Side-chain changes in a minibinder against the Actinomycetes mini-circle protein

The target is the mini-circle protein from Actinomycetes, or possibly one domain of it: MRGPGAELAARSVEPSTLSLLGLVRHLADVERRWFRQVLAGQDAPPRFSSAVNPDGDFDGATPEAAEEAWQVWRDEVAFADQFASEAPDLDVSGHDDWRGEVSLRWVLVHLVEEYARHNGHADLLRERIDGAIGV

The starting minibinder, which is the first reference: MSKSREEMKELFEKLKKMLQSGNYNEEELKTILRKLMSQPDFPELYEEFFEEILDLLKSADIEIVYKFFIMAKKQLRRILQFPSDLEDLE

The predicted pose of the binder on its target:
Amino acid sequence: MRGPGAELAARSVEPSTLSLLGLVRHLADVERRWFRQVLAGQDAPPRFSSAVNPDGDFDGATPEAAEEAWQVWRDEVAFADQFASEAPDLDVSGHDDWRGEVSLRWVLVHLVEEYARHNGHADLLRERIDGAIGV
Amino acid sequence: MSKSREEMKELFEKLKKMLQSGNYNEEELKTILRKLMSQPDFPELYEEFFEEILDLLKSADIEIVYKFFIMAKKQLRRILQFPSDLEDLE
């Protein structure tokens, strides 16, 4: 299977279940948690992980799920970008059941951290995929 | 020593001075942020300067924090764009 979904779903660093598509699904749930659920106060459970399957973001990252994963990530990013652009300041706050009260500043800094960490993972995964193809 | 590491250090120190003084304009900030995020080794260099970057963002104005947030997502999108096995760009 050689479509874009197959490459995105590849687990190129075995025995890890880490894949590029899994990272997309994970980051979509991270955006959704902090912006839609915590800051905006919506009833917005994760789209890919759950209490029954906490690793559902990576476990469900099959080639057939690629279009959904991309669309969900884009939707959550658009919500987050709009929320941040419309906020009056960085002190706007929300409530997280685990962390308590958090500010928009904290959320933005946390997401910069999340993306930087996972962009490093994505670079490694891509190098394994492209290096194997171009060697 | 890597040239990318030396350039990253110089860019970070310049950014730090700009933020501490408040003496900067939007174009200067955009230029430095773009250069930082475009470093070939950014993920590894980001980990090396991680605490300093976070400390700066904890007190930076909304424009700076937001630009880092947006640039991080743009970088992920670039990483995830695979060339097709069948090239369709033409």
């Amino acid at each position: 299977m050689r479509g874009p979904g197959a490459e995105l779903a590849a687990r190129s660093v075995e025995p890890s279940t880490l894949s590029l598509l899994g990272l997309v699904r994970h980051l979509a749930d991270v955006e959704r948690r902090w912006f839609r659920q915590v800051l905006a106060g919506q009833d917005a459970p994760p789209r890919f992980s759950s209490a029954v399957n906490p690793d559902g973001d990576f476990d469900g990252a099959t080639p057939e799920a690629a279009e959904e994963a991309w669309q969900v990530w884009r939707d959550e990013v658009a919500f987050a970008d709009q929320f941040a652009s419309e906020a009056p300041d960085l002190d706007v706050s929300g409530h997280d059941d685990w962390r308590g009260e958090v500010s928009l500043r904290w959320v933005l800094v946390h997401l910069v951290e999340e993306y930087a960490r996972h962009n490093g993972h994505a670079d490694l995964l891509r190098e394994r995929i492209d290096g194997a193809i171009g060697v | 020593m890597s040239k990318s590491r030396e350039e990253m250090k110089e860019l970070f120190e310049k950014l730090k001075k700009m933020l501490q003084s408040g003496n900067y304009n939007e174009e200067e900030l955009k230029t430095i942020l773009r250069k930082l995020m475009s470093q070939p080794d950014f993920p590894e260099l980001y980990e090396e300067f991680f605490e300093e970057i976070l400390d700066l963002l904890k007190s930076a104005d909304i424009e700076i924090v937001y630009k880092f947030f947006i640039m991080a997502k743009k970088q992920l999108r670039r990483i995830l764009q695979f060339p097709s096995d069948l090239e369709d760009l033409e």

All structures and binding effects described here are computed, and none has been measured.

With L54W, the predicted hold of the binder on the target is essentially unchanged. Leu54, in the binder's third helix, lies against target Val109 and Glu113. The larger tryptophan keeps Val109 but trades Glu113 for target Arg105 and Trp106. The exchange appears to be an even one, and the change is not kept.

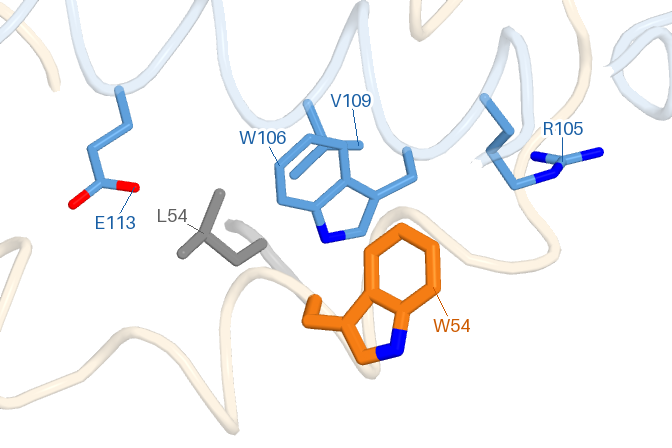
L54W, with the old side chain in gray, the new one in orange, and target Arg105, Trp106, Val109 and Glu113 in blue. These views use one predicted model apiece and draw its polar contacts as dashes; the text counts only contacts that most of the models share.

I79Y, compared with the reference, is predicted to preserve affinity. Ile79, in the binder's fourth helix, contacts target Asn119, Ala122, Asp123 and Arg126. Tyrosine adds a hydrogen bond to Asp123 and retains the backbone hydrogen bond to Arg126, but no longer rests against that arginine. The new bond may simply offset the lost packing. Isoleucine stays.

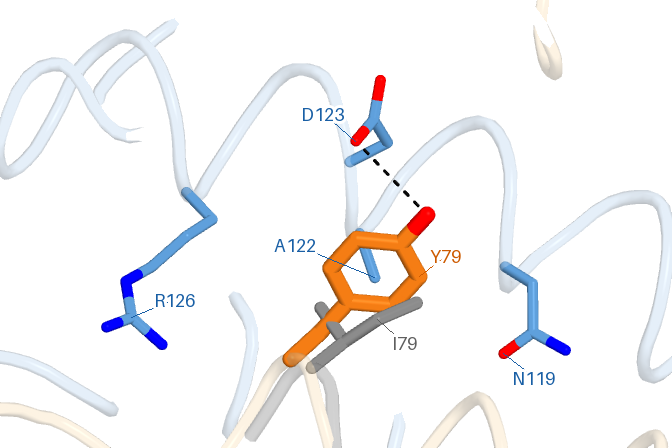
I79Y with target Asn119, Ala122, Asp123 and Arg126.

L80I is expected to leave binding as it is. At this fourth-helix position, both isomers meet the hydrophobic patch formed by target Leu20, Val24 and Trp70. The patch seems indifferent to where the side chain branches, and the reference stands.

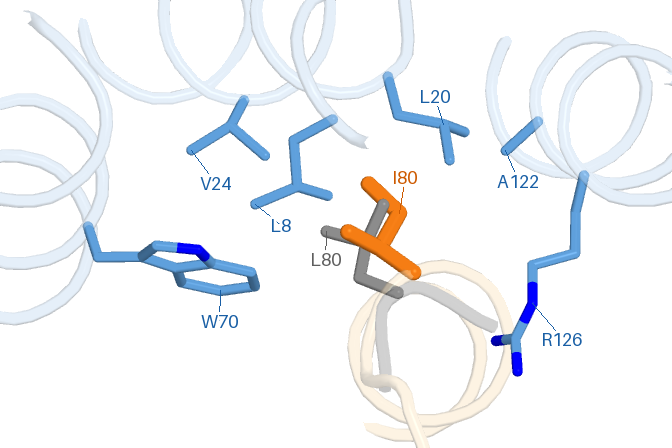
L80I with target residues including Leu20, Val24 and Trp70.

With K58P applied, predicted binding is reduced. Lys58, late in the binder's third helix, makes a backbone hydrogen bond to target Arg105. The mutant cannot be placed reliably on the target, so its contacts are unknown. Proline may distort the helical turn that presents this backbone, and the change is dropped.

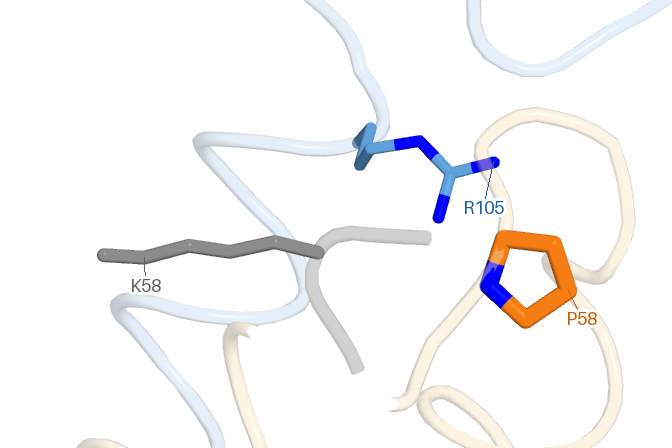
K58P, laid onto the reference pose, with target Arg105.

With L57Q and F68S together, the binder's modelled hold loosens. In the reference, third-helix Leu57 touches target Val109 and Val112 and makes a backbone hydrogen bond to Arg105, while fourth-helix Phe68 also covers Val112. No dependable pose emerges for the mutant. Polar side chains would plausibly cover these valines poorly, but the loss cannot be assigned to either change alone. Neither is kept.

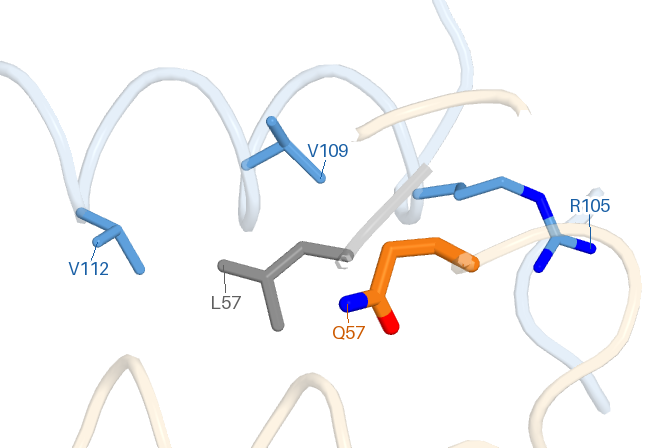
L57Q with target Arg105, Val109 and Val112.

L19I is predicted to enhance affinity relative to the reference. Position 19 lies in the binder's first helix, and neither leucine nor isoleucine makes lasting contact with the target, so the contacts do not explain the gain. This mutant becomes the reference.

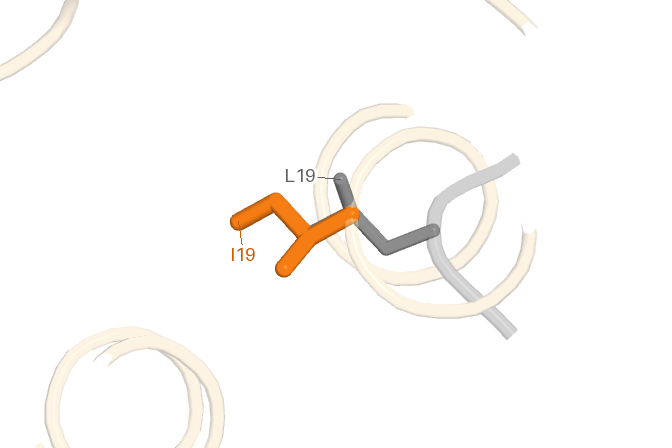
L19I, with the old binder laid onto the new pose and no target residue near enough to draw.

L54A is expected to leave binding about where it is. In the current reference, binder Leu54 lies against target Val109, Val112 and Glu113, whereas alanine only grazes Val109 and Glu113. Since both tryptophan and alanine are tolerated, this side chain probably contributes little despite its place in the interface. Leucine is retained.

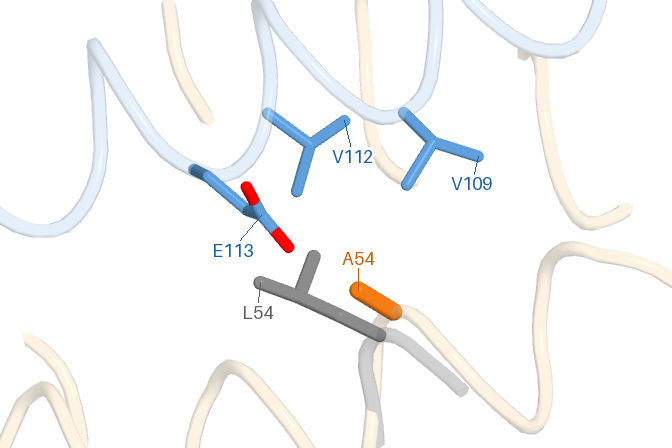
L54A with target Val109, Val112 and Glu113.

With Y46S and K58I applied, computed binding is greatly reduced. Both changes fall in the binder's third helix, where Tyr46 brushes target Arg117 and Lys58 makes its backbone bond to target Arg105. The mutant has no trustworthy pose. Serine removes an aromatic ring, and β-branched isoleucine may disturb the helix end, but their effects cannot be separated. Both are discarded.

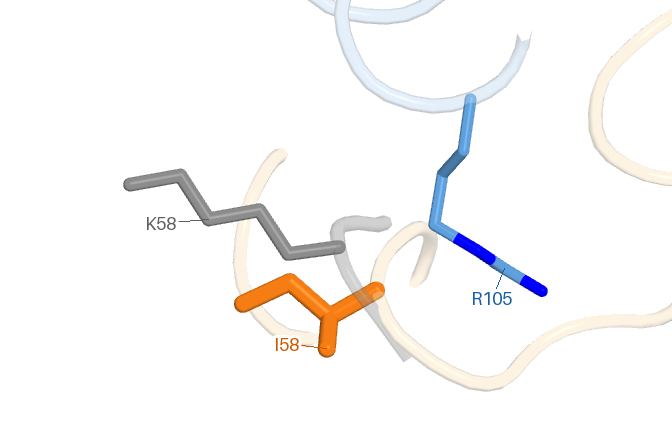
K58I with target Arg105.

With Y46I, the predicted hold on the target loosens. The light contact between binder Tyr46 and target Arg117 disappears, and isoleucine finds no steady partner. Elsewhere, binder Phe50 and Ile79 lose their packing against target Val112 and Arg126, respectively. Tyrosine may therefore matter more for seating the binder than for its own contact, and it stays.

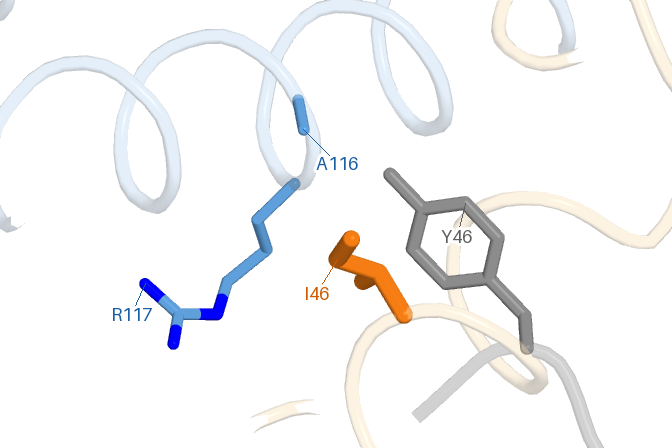
Y46I with target Ala116 and Arg117.

L80V, compared with the reference, is predicted to preserve affinity. The shorter valine keeps target Leu20 and Trp70 and exchanges Val24 for Leu8. As with isoleucine, the patch seems to accept another aliphatic side chain. The reference is unchanged.

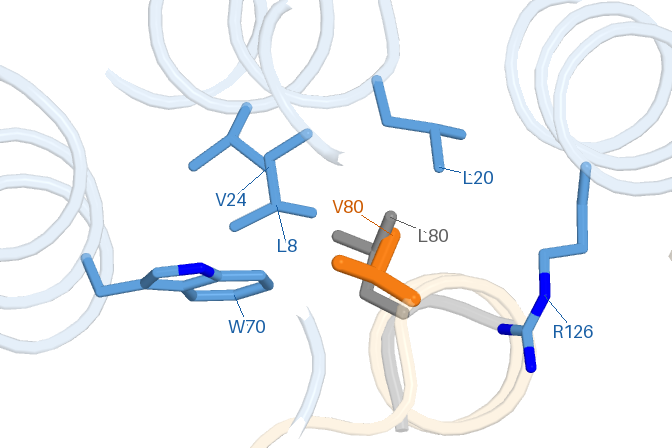
L80V with target Leu8, Leu20, Val24, Trp70 and Arg126.

F50H is expected to weaken binding. Phe50, in the binder's third helix, covers target Val112 and Ala116, while histidine leaves both and lies against target Glu113. The smaller, more polar ring is probably a poorer match for that nonpolar surface. Phenylalanine stays.

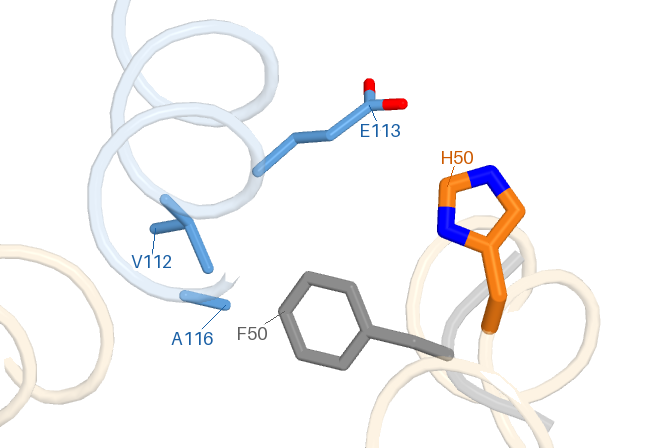
F50H with target Val112, Glu113 and Ala116.

With F69Y applied, modelled binding is maintained. Phe69, in the binder's fourth helix, sits among target Phe35, Leu108 and Leu111. Tyrosine keeps these neighbors and adds a hydrogen bond to target Glu31, but binder Lys73 loses its salt bridge to the same glutamate. One polar interaction apparently replaces another, and the change is not adopted.

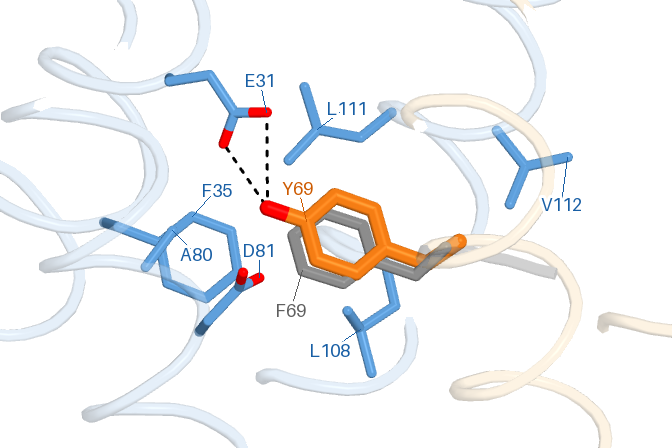
F69Y with target residues including Glu31, Phe35, Leu108 and Leu111.

With R5E, the binder's predicted hold tightens greatly. Neither arginine nor glutamate at this first-helix position steadily touches the target. The new contacts arise in the binder's third helix, where Pro43 meets target Ala116 and Arg117 and Glu47 forms a salt bridge with Arg117, although binder Phe50 loses target Val112. The charge reversal may act indirectly, by altering how that helix settles on the target. This mutant, which also carries L19I, becomes the reference.

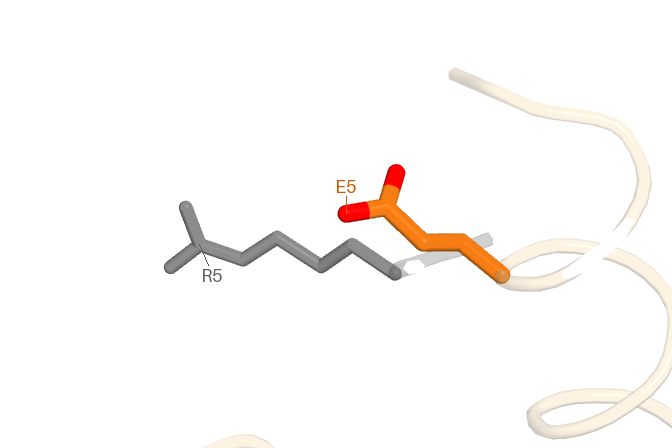
R5E, with no target residue near enough to draw.

L76N with D85E is predicted to reduce affinity sharply. Leu76, in the binder's fourth helix, lies against the aromatic rings of target Trp73 and Tyr115. Asparagine keeps Tyr115 and gains hydrogen bonding to target Asn119, but loses Trp73. In the binder's fifth helix, Asp85 has a faint contact with target Arg2 that glutamate does not sustain. Placing a polar amide in an aromatic site is a plausible cause, though neither change is tested alone. Both are dropped.

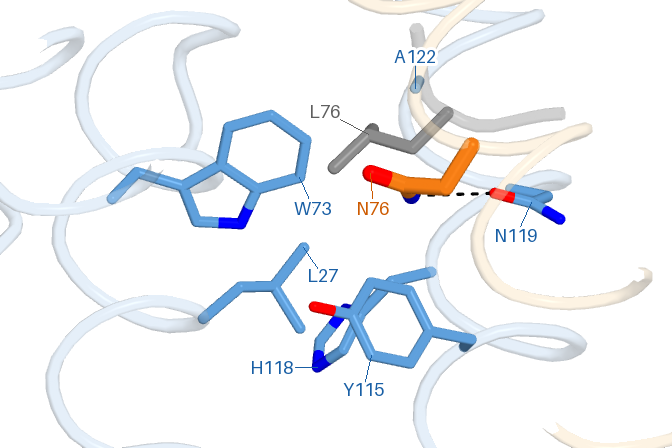
L76N with target residues including Leu27, Trp73, Tyr115 and Asn119.

Y66R is expected to weaken binding. Tyr66, in the binder's fourth helix, rests on target Ala84. Arginine instead hydrogen-bonds to the backbone of target Ala84 and Ala87 and touches Ser85. Bonds from a flexible, well-solvated side chain may not repay the loss of the ring's packing. Tyrosine stays.

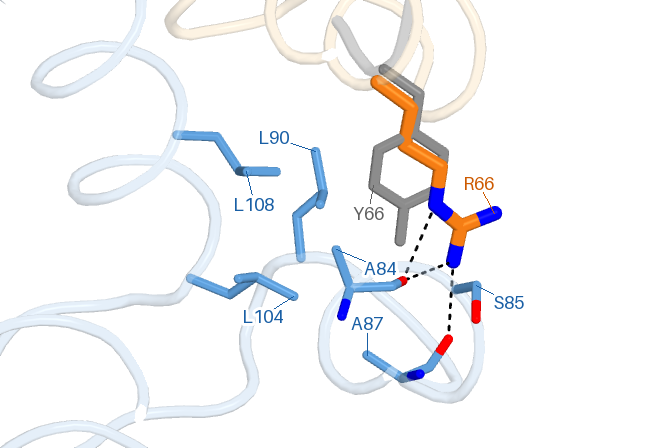
Y66R with target residues including Ala84, Ser85 and Ala87.

With K73R and L80V applied, predicted binding is enhanced. Lys73, in the binder's fourth helix, forms salt bridges with target Glu31 and Asp81 and lies along target Val77 and Tyr115. Arginine keeps all of these and also reaches target Trp73. Binder Val80 touches target Leu20 and Trp70, as leucine does in the reference. Nearby, binder Tyr66 gains a hydrogen bond to target Asp81, and binder Phe69 and Leu76 pick up target Tyr115 and Leu27, respectively.

A broad, flat guanidinium group suits a site lined with acids and aromatic rings, and the earlier neutral result for L80V points toward K73R. That result comes from a different reference, however, so the credit remains uncertain. Both changes enter the reference.

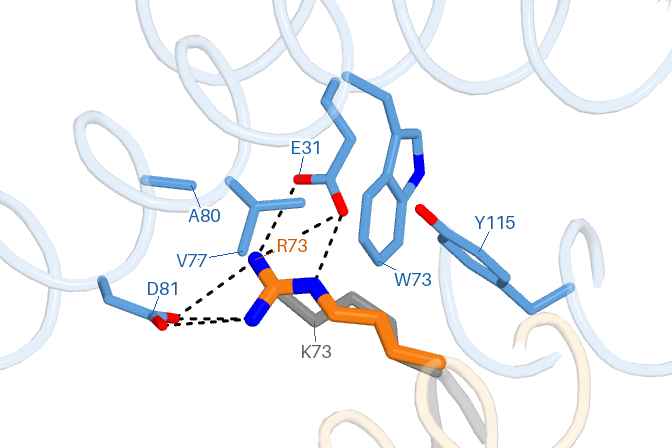
K73R with target residues including Glu31, Trp73, Val77, Asp81 and Tyr115.

With Y66R made in this new reference, the modelled hold loosens greatly. Here binder Tyr66 both rests on target Ala84 and hydrogen-bonds to Asp81, whereas arginine only skims target Ala84 and Leu108. Farther away, binder Pro40 loses target Ile133, and binder Pro43 loses target Ala116 and Arg117. The penalty may be larger than before because tyrosine now has more to lose. The change is rejected.

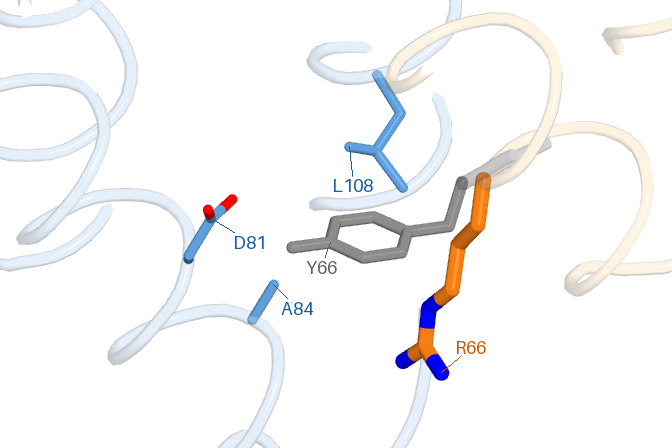
Y66R with target Asp81, Ala84 and Leu108.

The best design overall carries R5E, L19I, K73R and L80V, and is predicted to bind far better than the start, with a confidently modelled interface: MSKSEEEMKELFEKLKKMIQSGNYNEEELKTILRKLMSQPDFPELYEEFFEEILDLLKSADIEIVYKFFIMARKQLRRIVQFPSDLEDLE

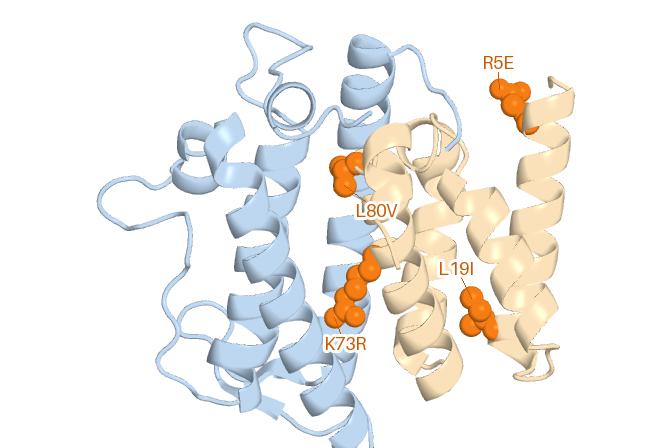
The whole final complex, with the target in pale blue, the binder in pale orange, and side chains that differ from the start as orange spheres.

The predictions favor a binder whose fourth helix lays nonpolar side chains around one positive charge. That charge is at position 73, where arginine in the best design bridges target Glu31 and Asp81. Around it, they favor tyrosine at 66 against target Asp81 and Ala84, an aromatic ring at 69 among target Phe35, Leu108 and Leu111, and probably leucine at 76 against target Trp73 and Tyr115. Binder position 79 accepts isoleucine or tyrosine, and position 80 accepts leucine, isoleucine or valine.

Along the binder's third helix, the predictions favor keeping Tyr46 and Phe50, an acidic residue facing target Arg117, and an undisturbed backbone at Leu57 and Lys58 beside target Arg105. Position 54 tolerates both large and small side chains. Binder Glu5 and Ile19 are favored even though they lie away from the interface. The changes to avoid are proline at 58, isoleucine at 46, histidine at 50, arginine at 66 and, on the weaker evidence of paired changes, polar residues at 57, 68 and 76. Added hydrogen bonds bring no predicted benefit where they come at the cost of the side chain's own packing.